# A minibinder for a prevent-host-death family protein

The target is a prevent-host-death family protein from Bacteroidota.

Target sequence: MSNETETLKDKLVSHHEGTHAKISFVEGKPIAVVEANSTYIPIEEFKKTFEEIGKLVESKKISKLIFDKRKLTVFHQPSMEWYFTEWKEQMWHKGLKTHRKILPDNKVFQQSVKIGREKIKEENPNLKFNEMDIQYKDSLQDAIDN

Starting binder sequence: NPPLTPEERKQMRKYLRAVIAIAKAVLAKGEVTEEYLDVFRWYLKFFQKLAVNPSEETRRLIEELIRLVEEIKRRLQ

Folding the sequences together gives this model.
């Protein structure tokens, strides 16, 4: 059995538990966490999940979003115009300027994410996405702390 | 870019099979969209670039993804 159980110093408060993703926030900090609960998030359900995160950003003044992708097998976000050119732009203007990504332990997946991000930067040089603080972390507590 | 290790090639095939499975599901459900076409074309280019001197199995999988992308494109026309 996997030993992926994480011991956290911080307390997570559940906000929304969906079939394909769970949204939480860190008690006492302006940090939200979205965790993939399946190997793939259908595009329409991805959009609904991120609309729900947007509500949390407004109500809790979230400034950092942690996306835990460790259960994902397929990642399609680089090809989604809405997510990169609209959702992230709107959230940046609302104060969400810090993103942390936790990737599955698959180097090919990790490479695909990096290449996808670079392509979006090349095709959209003027978006606030290019000014965001985006880093990759190995654990949830590290993503919370840094 | 360094060549893939044997374990990384295995990870690549697993990932490629997952992408193929999703493309097949999209076609079977009739949920074909331009957004899905863009996703699968991106993955096709990614795997074609990554799979230098591919094994016969990897070549067959890439050929299958090519066929699926063309069918998705055809249904959008």
């Amino acid at each position: 059995m996997s030993n992926e159980t994480e011991t956290l110093k911080d307390k997570l408060v559940s906000h929304h538990e969906g079939t394909h993703a769970k949204i939480s926030f860190v008690e006492g900090k302006p940090i939200a966490v979205v965790e993939a609960n399946s190997t793939y998030i259908p595009i329409e359900e991805f959009k609904k999940t991120f609309e729900e995160i947007g509500k949390l950003v407004e109500s809790k003044k979230i400034s950092k979003l942690i996306f835990d992708k460790r259960k994902l097998t397929v990642f399609h976000q680089p090809s989604m115009e809405w997510y990169f050119t609209e959702w992230k732009e709107q959230m940046w203007h609302k104060g969400l300027k810090t993103h942390r990504k936790i990737l599955p332990d698959n180097k090919v997946f990790q490479q695909s994410v990096k290449i996808g991000r670079e392509k979006i930067k090349e095709e959209n040089p003027n978006l606030k996405f290019n000014e965001m603080d985006i880093q990759y972390k190995d654990s949830l507590q590290d993503a919370i702390d840094n | 870019n360094p060549p893939l290790t044997p374990e990384e090639r295995k990870q690549m095939r697993k990932y490629l099979r997952a992408v193929i499975a999703i493309a097949k599901a999209v076609l079977a459900k009739g949920e074909v969209t331009e957004e899905y076409l863009d996703v699968f074309r991106w993955y096709l280019k990614f795997f074609q670039k990554l799979a230098v001197n591919p094994s016969e199995e990897t070549r067959r999988l890439i050929e299958e993804l090519i066929r699926l992308v063309e069918e998705i494109k055809r249904r959008l026309q």

All structures and binding outcomes here are computed predictions, not measurements.

## V19I

V19I is predicted to yield a binder about equivalent to the starting design. Val19, in the binder's first helix, only grazes target Val74, and the longer isoleucine makes fuller hydrophobic contact without evident benefit. The starting design remains the template, meaning the best design so far, from which each mutant is made and against which it is judged.

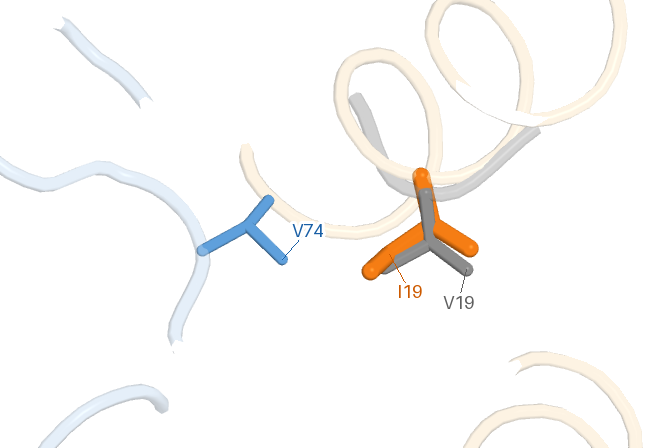
V19I beside target Val74, with the old side chain in gray, the new one in orange and the target in blue. Only one of the repeated predictions is pictured each time, with dashes for its possible hydrogen bonds; the description keeps to bonds found in a majority of the models.

## Q11W

The Q11W mutant is a weaker predicted binder than the template. Gln11, in the first helix, rests against target Asn106 and hydrogen-bonds to the backbone of target Lys107. With tryptophan, no reliable binding arrangement emerges. The rigid indole probably cannot reproduce the bond made by the slender, flexible amide.

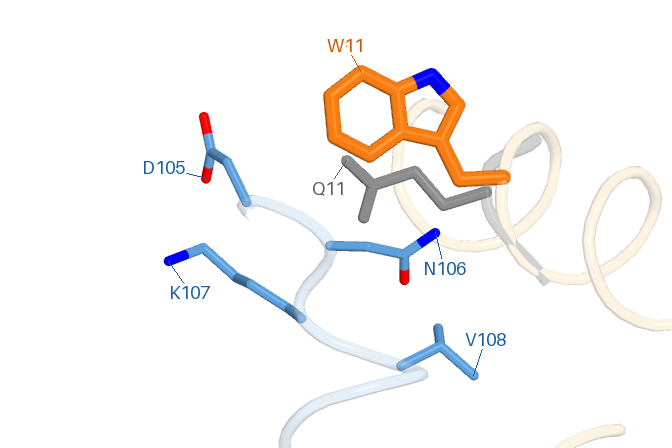
Q11W laid onto the template's pose, near target Asn106 and Lys107.

## V39P

For V39P, the predicted verdict is worse binding. Val39, in the binder's second helix, lies against target His76, whereas the proline mutant cannot be placed on the target with confidence. Proline lacks the backbone NH needed for helical hydrogen bonding, so a distorted helix is a plausible cause.

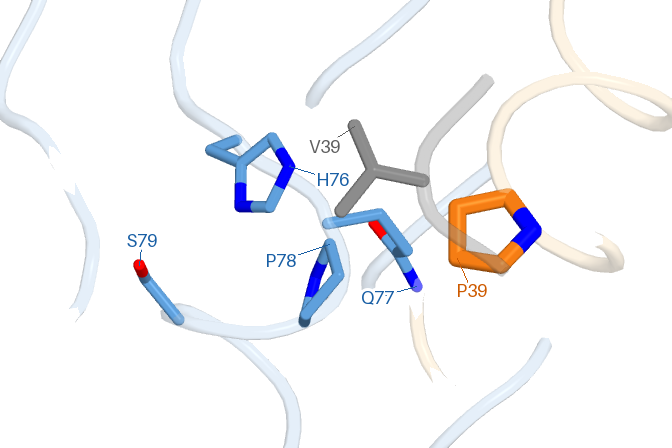
V39P with target His76, Gln77, Pro78 and Ser79.

## V39T

Introducing V39T is expected to leave binding essentially intact. Threonine has nearly the shape of valine and keeps the contact with target His76, suggesting that this site tolerates a hydroxyl group. Binder Glu35 also no longer sits near the like charge of target Glu44, but there is no net advantage, and Val39 stays.

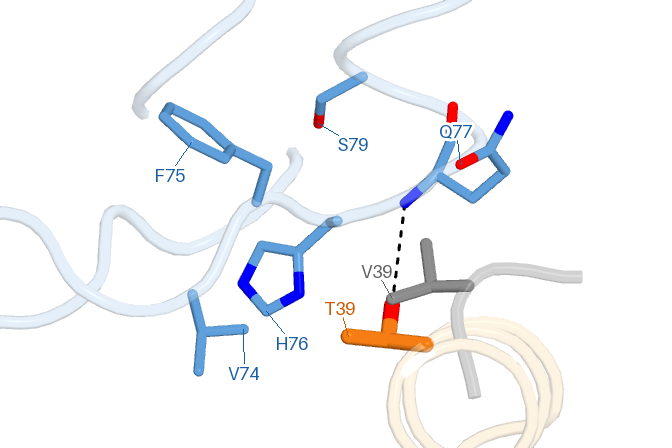
V39T alongside target Phe75, His76 and Gln77.

## Y36K

The Y36K mutant is dropped, as it is predicted to bind worse. Tyr36, in the second helix, leans on target Ile43, and with lysine the complex becomes uncertain. A flexible, charged chain is probably a poor substitute for a broad ring against this hydrocarbon side chain.

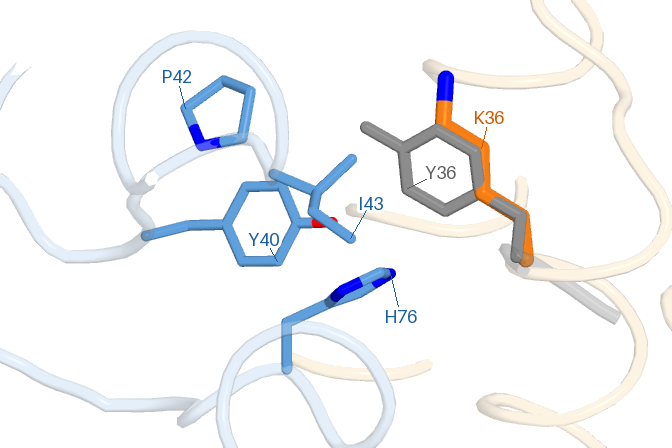
Y36K among target Tyr40, Pro42, Ile43 and His76.

## F46D

F46D, applied to the template, yields a looser predicted binder. Phe46 reaches from the second helix to Val108, Ser112 and Ile115 along one face of a target helix. The aspartate mutant has no dependable bound structure. It likely suffers both from losing nonpolar surface and from bringing a strongly hydrated carboxylate to a mostly hydrophobic patch.

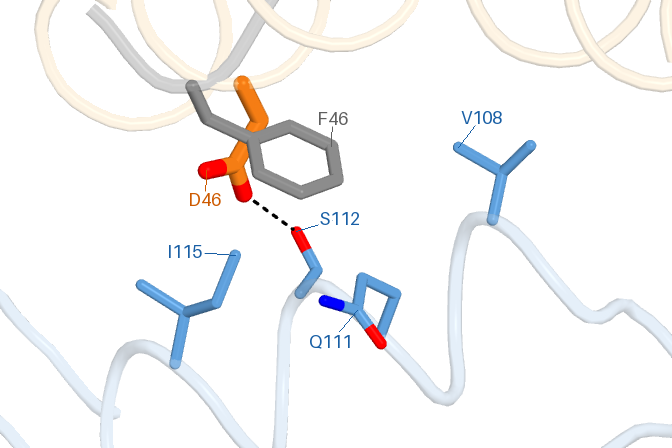
F46D facing target Val108, Gln111, Ser112 and Ile115.

## A18G

The A18G mutant is a stronger predicted binder and becomes the template. Ala18, in the first helix, presses against Thr73 in a target loop, while glycine only brushes it. Elsewhere, binder Gln11 gains a backbone hydrogen bond to target Asn106. Glycine usually costs helix stability, but removing the methyl group may let this helix settle more favorably on the target.

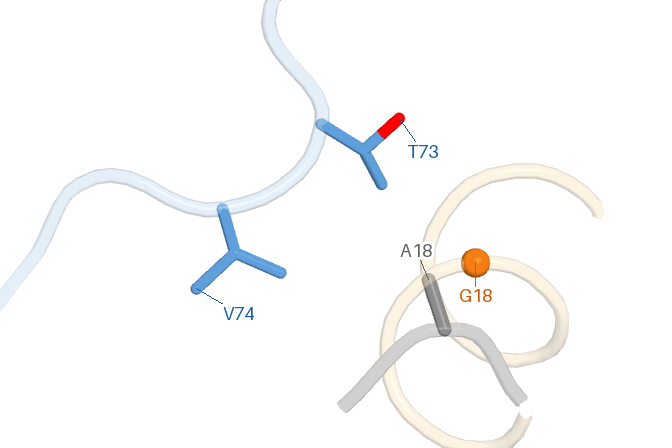
A18G opposite target Thr73 and Val74.

## V19R

For V19R, the prediction is far worse binding. In the new template, binder Val19 sits against target Val74, but the arginine mutant finds no convincing placement. This nonpolar contact accepted isoleucine, so the greater length of arginine, its charge or both are the likely trouble.

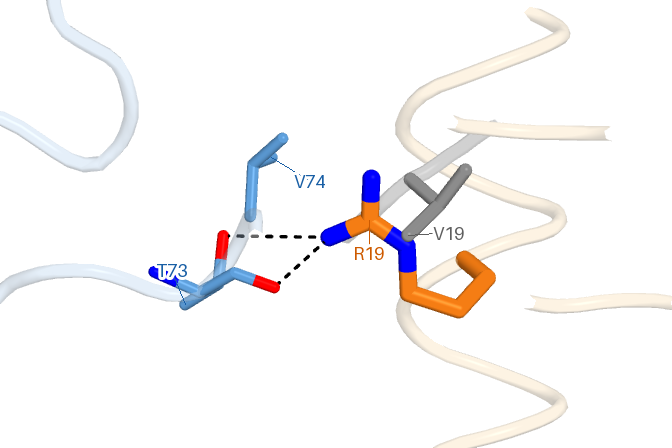
V19R near target Thr73 and Val74.

## Y15E

Introducing Y15E is predicted to lower binding. Tyr15, in the first helix, contacts target Thr73, Val108, Phe109 and Ser112, and hydrogen-bonds to that serine. Glutamate keeps the first three partners but bonds to target Asn106 instead, while binder Gln11 loses its backbone bond to the same residue. A new contact between binder Trp42 and target Pro78 does not compensate. The hydrophobic neighbors presumably suit a ring better than a carboxylate.

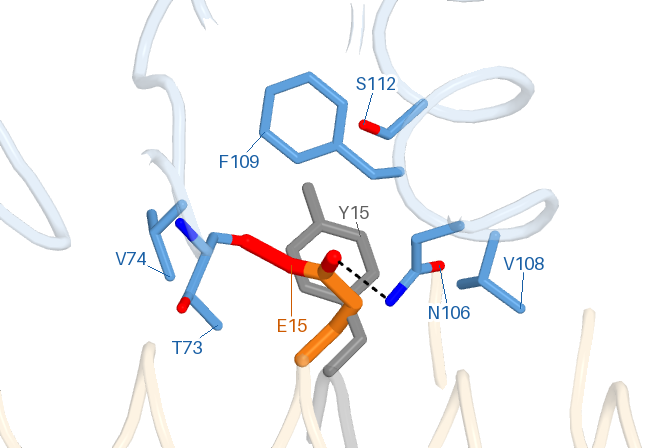
Y15E amid target Thr73, Asn106, Val108, Phe109 and Ser112.

## Q11L

The Q11L mutant is discarded, with far weaker predicted binding. Leucine still touches target Asn106, but the hydrogen bonds from binder position 11 to target Asn106 and Lys107 both vanish. Together with the tryptophan result, this suggests that the position depends on glutamine's polar bonding, which nonpolar bulk cannot replace.

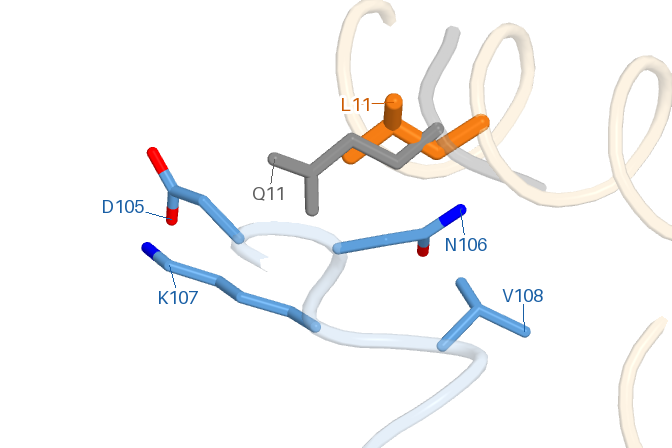
Q11L beside target Asp105, Asn106, Lys107 and Val108.

## Y43H

Y43H yields a tighter predicted binder and joins A18G in the template. Tyr43, in the second helix, contacts target Val74 and hydrogen-bonds to the backbone of target Phe75. In this model, histidine gives up both interactions and lies against target His76. The smaller ring may fit the loop more comfortably, though the contacts alone do not explain the gain.

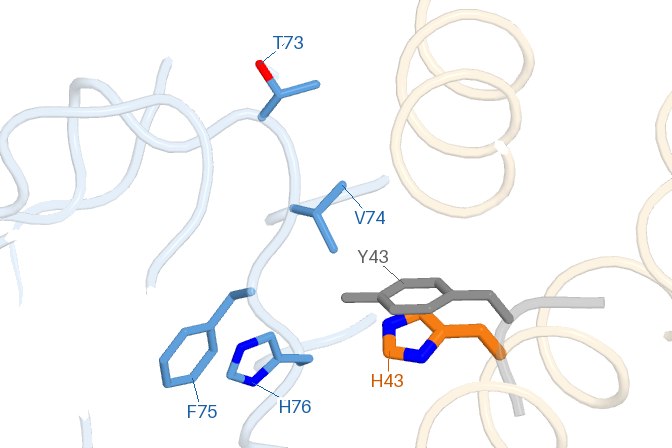
Y43H next to target Val74, Phe75 and His76.

## Y15Q

The Y15Q mutant is predicted to be a far weaker binder than the template. Glutamine retains the hydrogen bond to target Ser112 and contact with Phe109, but loses target Thr73, Val74 and Val108. Binder Gln11 again forfeits its backbone bond to target Asn106. The serine bond thus appears insufficient without the broad surface of the tyrosine ring.

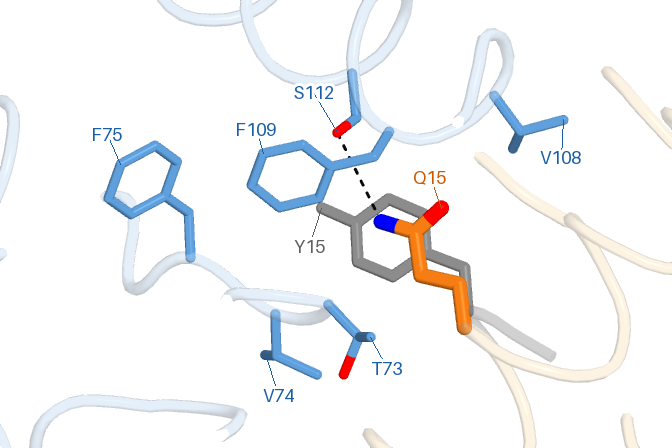
Y15Q with target Thr73, Val74, Val108, Phe109 and Ser112.

## G18F

For G18F, the computed verdict is far worse binding. Binder Gly18 skims target Thr73 and Val74, whereas phenylalanine bears directly on Thr73. More contact need not mean a better fit: the ring probably acts as a wedge where the binder's helix and the target's loop need to approach closely.

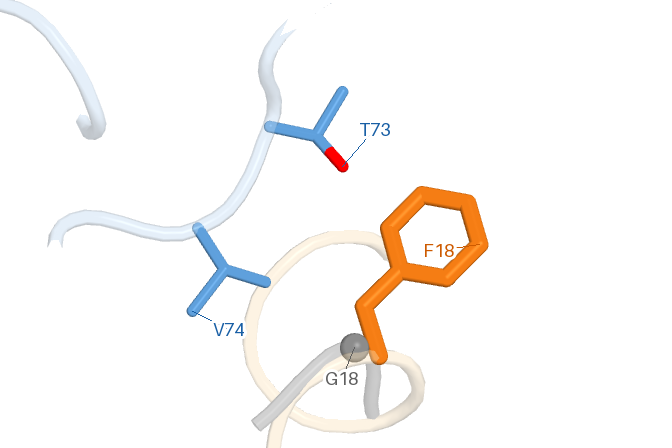
G18F facing target Thr73 and Val74.

## I22V

Introducing I22V is predicted to raise binding, and the replacement is carried forward. Ile22, in the first helix, contacts target Tyr40 and Val74. Valine, one carbon smaller, keeps both and adds target Thr39. Binder Gly18 gains a backbone hydrogen bond to target Thr73, while target Tyr40 acquires contact with binder Val26 and a hydrogen bond with binder Glu31. Binder Leu50 loses touch with target Val108. Trimming the side chain seems to let the binder reseat itself closer to the target's loops.

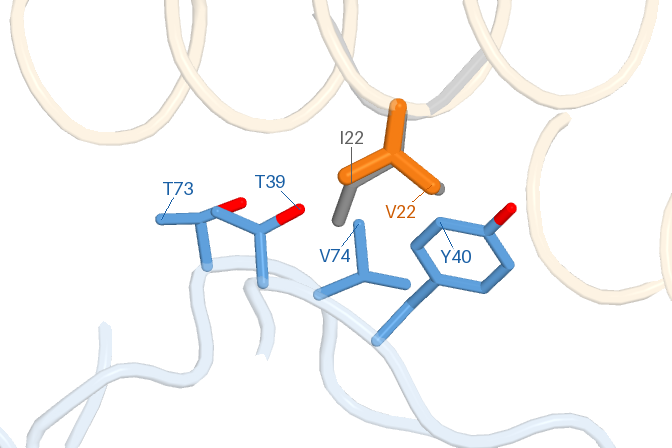
I22V, with the old binder laid onto the new pose, near target Thr39, Tyr40, Thr73 and Val74.

## Y15T

The Y15T mutant is rejected, since predicted binding falls sharply. Binder Tyr15 now covers target Val108, Phe109 and Ser112, still bonding to the serine, but threonine gives no trustworthy complex. Although it also carries a hydroxyl, threonine is probably too short to span this surface and, like glutamate and glutamine, lacks the ring.

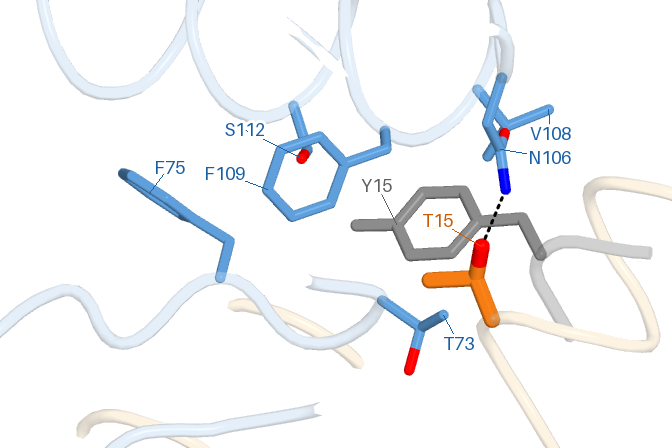
Y15T opposite target Val108, Phe109 and Ser112.

## K29V

K29V, applied to the template, is predicted to yield a far looser binder. Lys29, late in the first helix, hydrogen-bonds to target Tyr40, while valine makes no consistent contact with the target. Binder Glu31 also loses its bond to that tyrosine, and binder His43 loses a bond to the target Phe75 backbone that it makes in the current template. Lysine's reach and polar tip may therefore help position the wider interface.

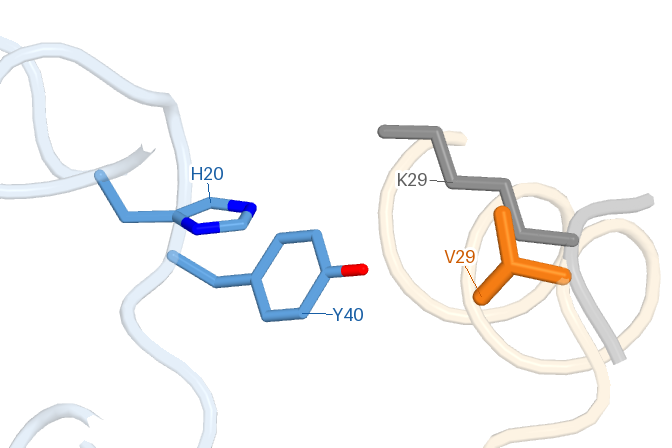
K29V with target His20 and Tyr40.

## G18A

The G18A mutant, which restores the original residue, is a weaker predicted binder than the template. Alanine trades the backbone hydrogen bond to target Thr73 for simple contact. Binder Val22 parts from target Thr39, and binder Val26 and Glu31 from target Tyr40.

There are gains: binder Tyr15 meets target Thr73, binder Glu35 forms a salt bridge with target Lys47, and binder Tyr36 bonds to the backbone of target Ile43. They do not offset the losses, and a single methyl group appears enough to shift the binder's seating.

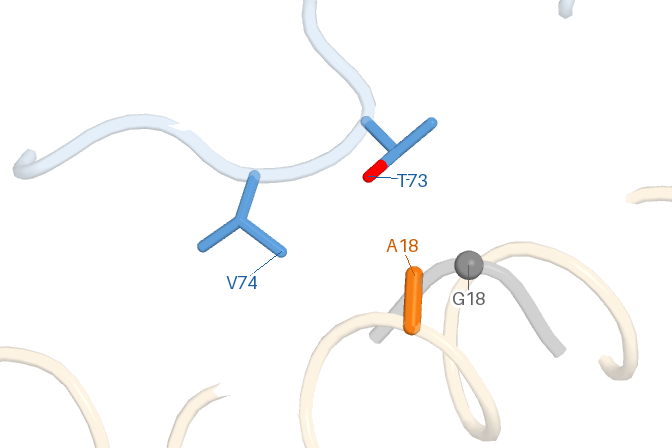
G18A beside target Thr73 and Val74.

## G18T

For G18T, the prediction is worse binding. Threonine makes only glancing contact with target Thr39, Thr73 and Val74, and the backbone bond to Thr73 disappears. Target Tyr40 again loses binder Val26 and Glu31. Binder Tyr36 leaves target His76, although binder Glu35 gains contact there and a bond to the target Ile43 backbone. As with alanine and phenylalanine, lack of room is the likely explanation.

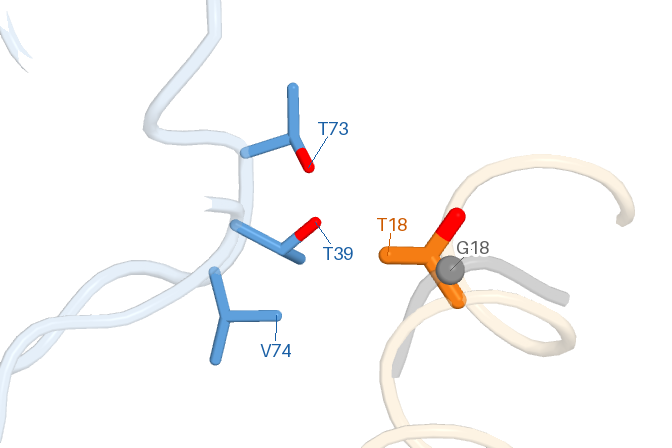
G18T near target Thr39, Thr73 and Val74.

## V26M

Introducing V26M is expected to leave binding about the same. Valine and methionine both reach from the first helix to target Tyr40, and the mutant adds a hydrogen bond from binder Tyr36 to the backbone of target Ile41 without clear benefit. The site seems to accept either hydrophobic shape, and the template keeps Val26.

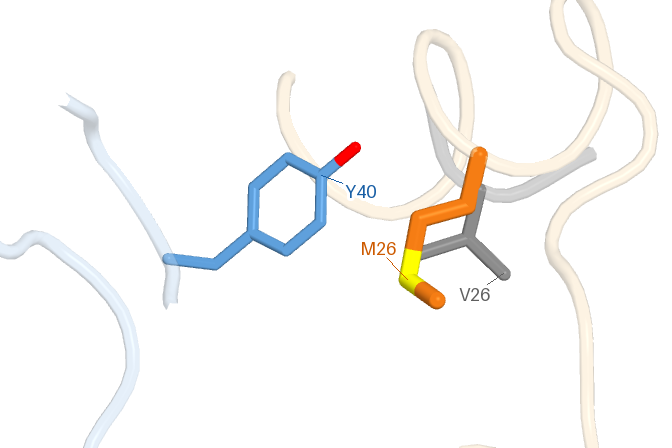
V26M alongside target Tyr40.

## A18G+I22V+Y43H

The best design overall is A18G+I22V+Y43H. It is predicted to bind far better than the starting design, and its interface is modelled with confidence.

Final binder sequence: NPPLTPEERKQMRKYLRGVIAVAKAVLAKGEVTEEYLDVFRWHLKFFQKLAVNPSEETRRLIEELIRLVEEIKRRLQ

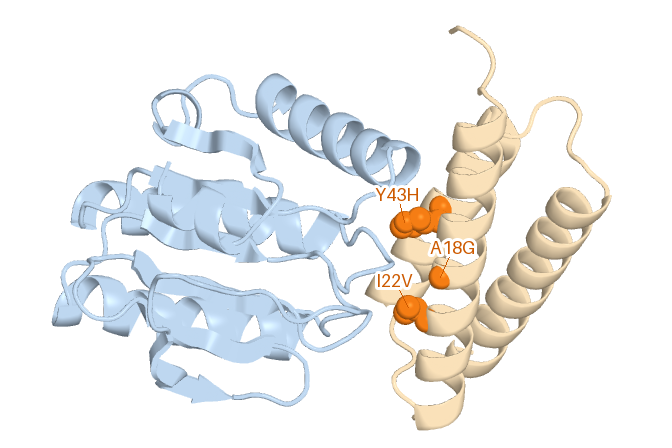
The final complex, with the target in pale blue, the binder in pale orange and the side chains changed in A18G+I22V+Y43H as orange spheres.

## What the target wants from a binder

Against the target helix bearing Val108, Phe109, Ser112 and Ile115, the predictions favor aromatic side chains. Binder Tyr15 supplies both a ring and a hydrogen bond, and Phe46 covers nonpolar surface, supported by Met12 and Trp42, neither of which was varied. Nearby, binder position 11 favors glutamine, bonded to target Asn106 and Lys107.

Against the target loop from Thr73 to His76, the predictions favor compact residues: glycine at binder position 18, valine at 22 and histidine at 43. Each is smaller than the residue it replaces, which suggests that close approach matters more here than bulk. Binder position 19 accepts valine or isoleucine, and 39 accepts valine or threonine.

Target Tyr40 gathers hydrogen bonds from binder Lys29 and Glu31 and nonpolar contacts from binder Val22, Tyr36 and either valine or methionine at 26.

In the binder, the predictions argue against adding a side chain at 18, removing the ring at 15, giving up the hydrogen bonds at 11 or 29, placing proline at 39, or putting charged residues into the hydrophobic contacts at 19, 36 and 46.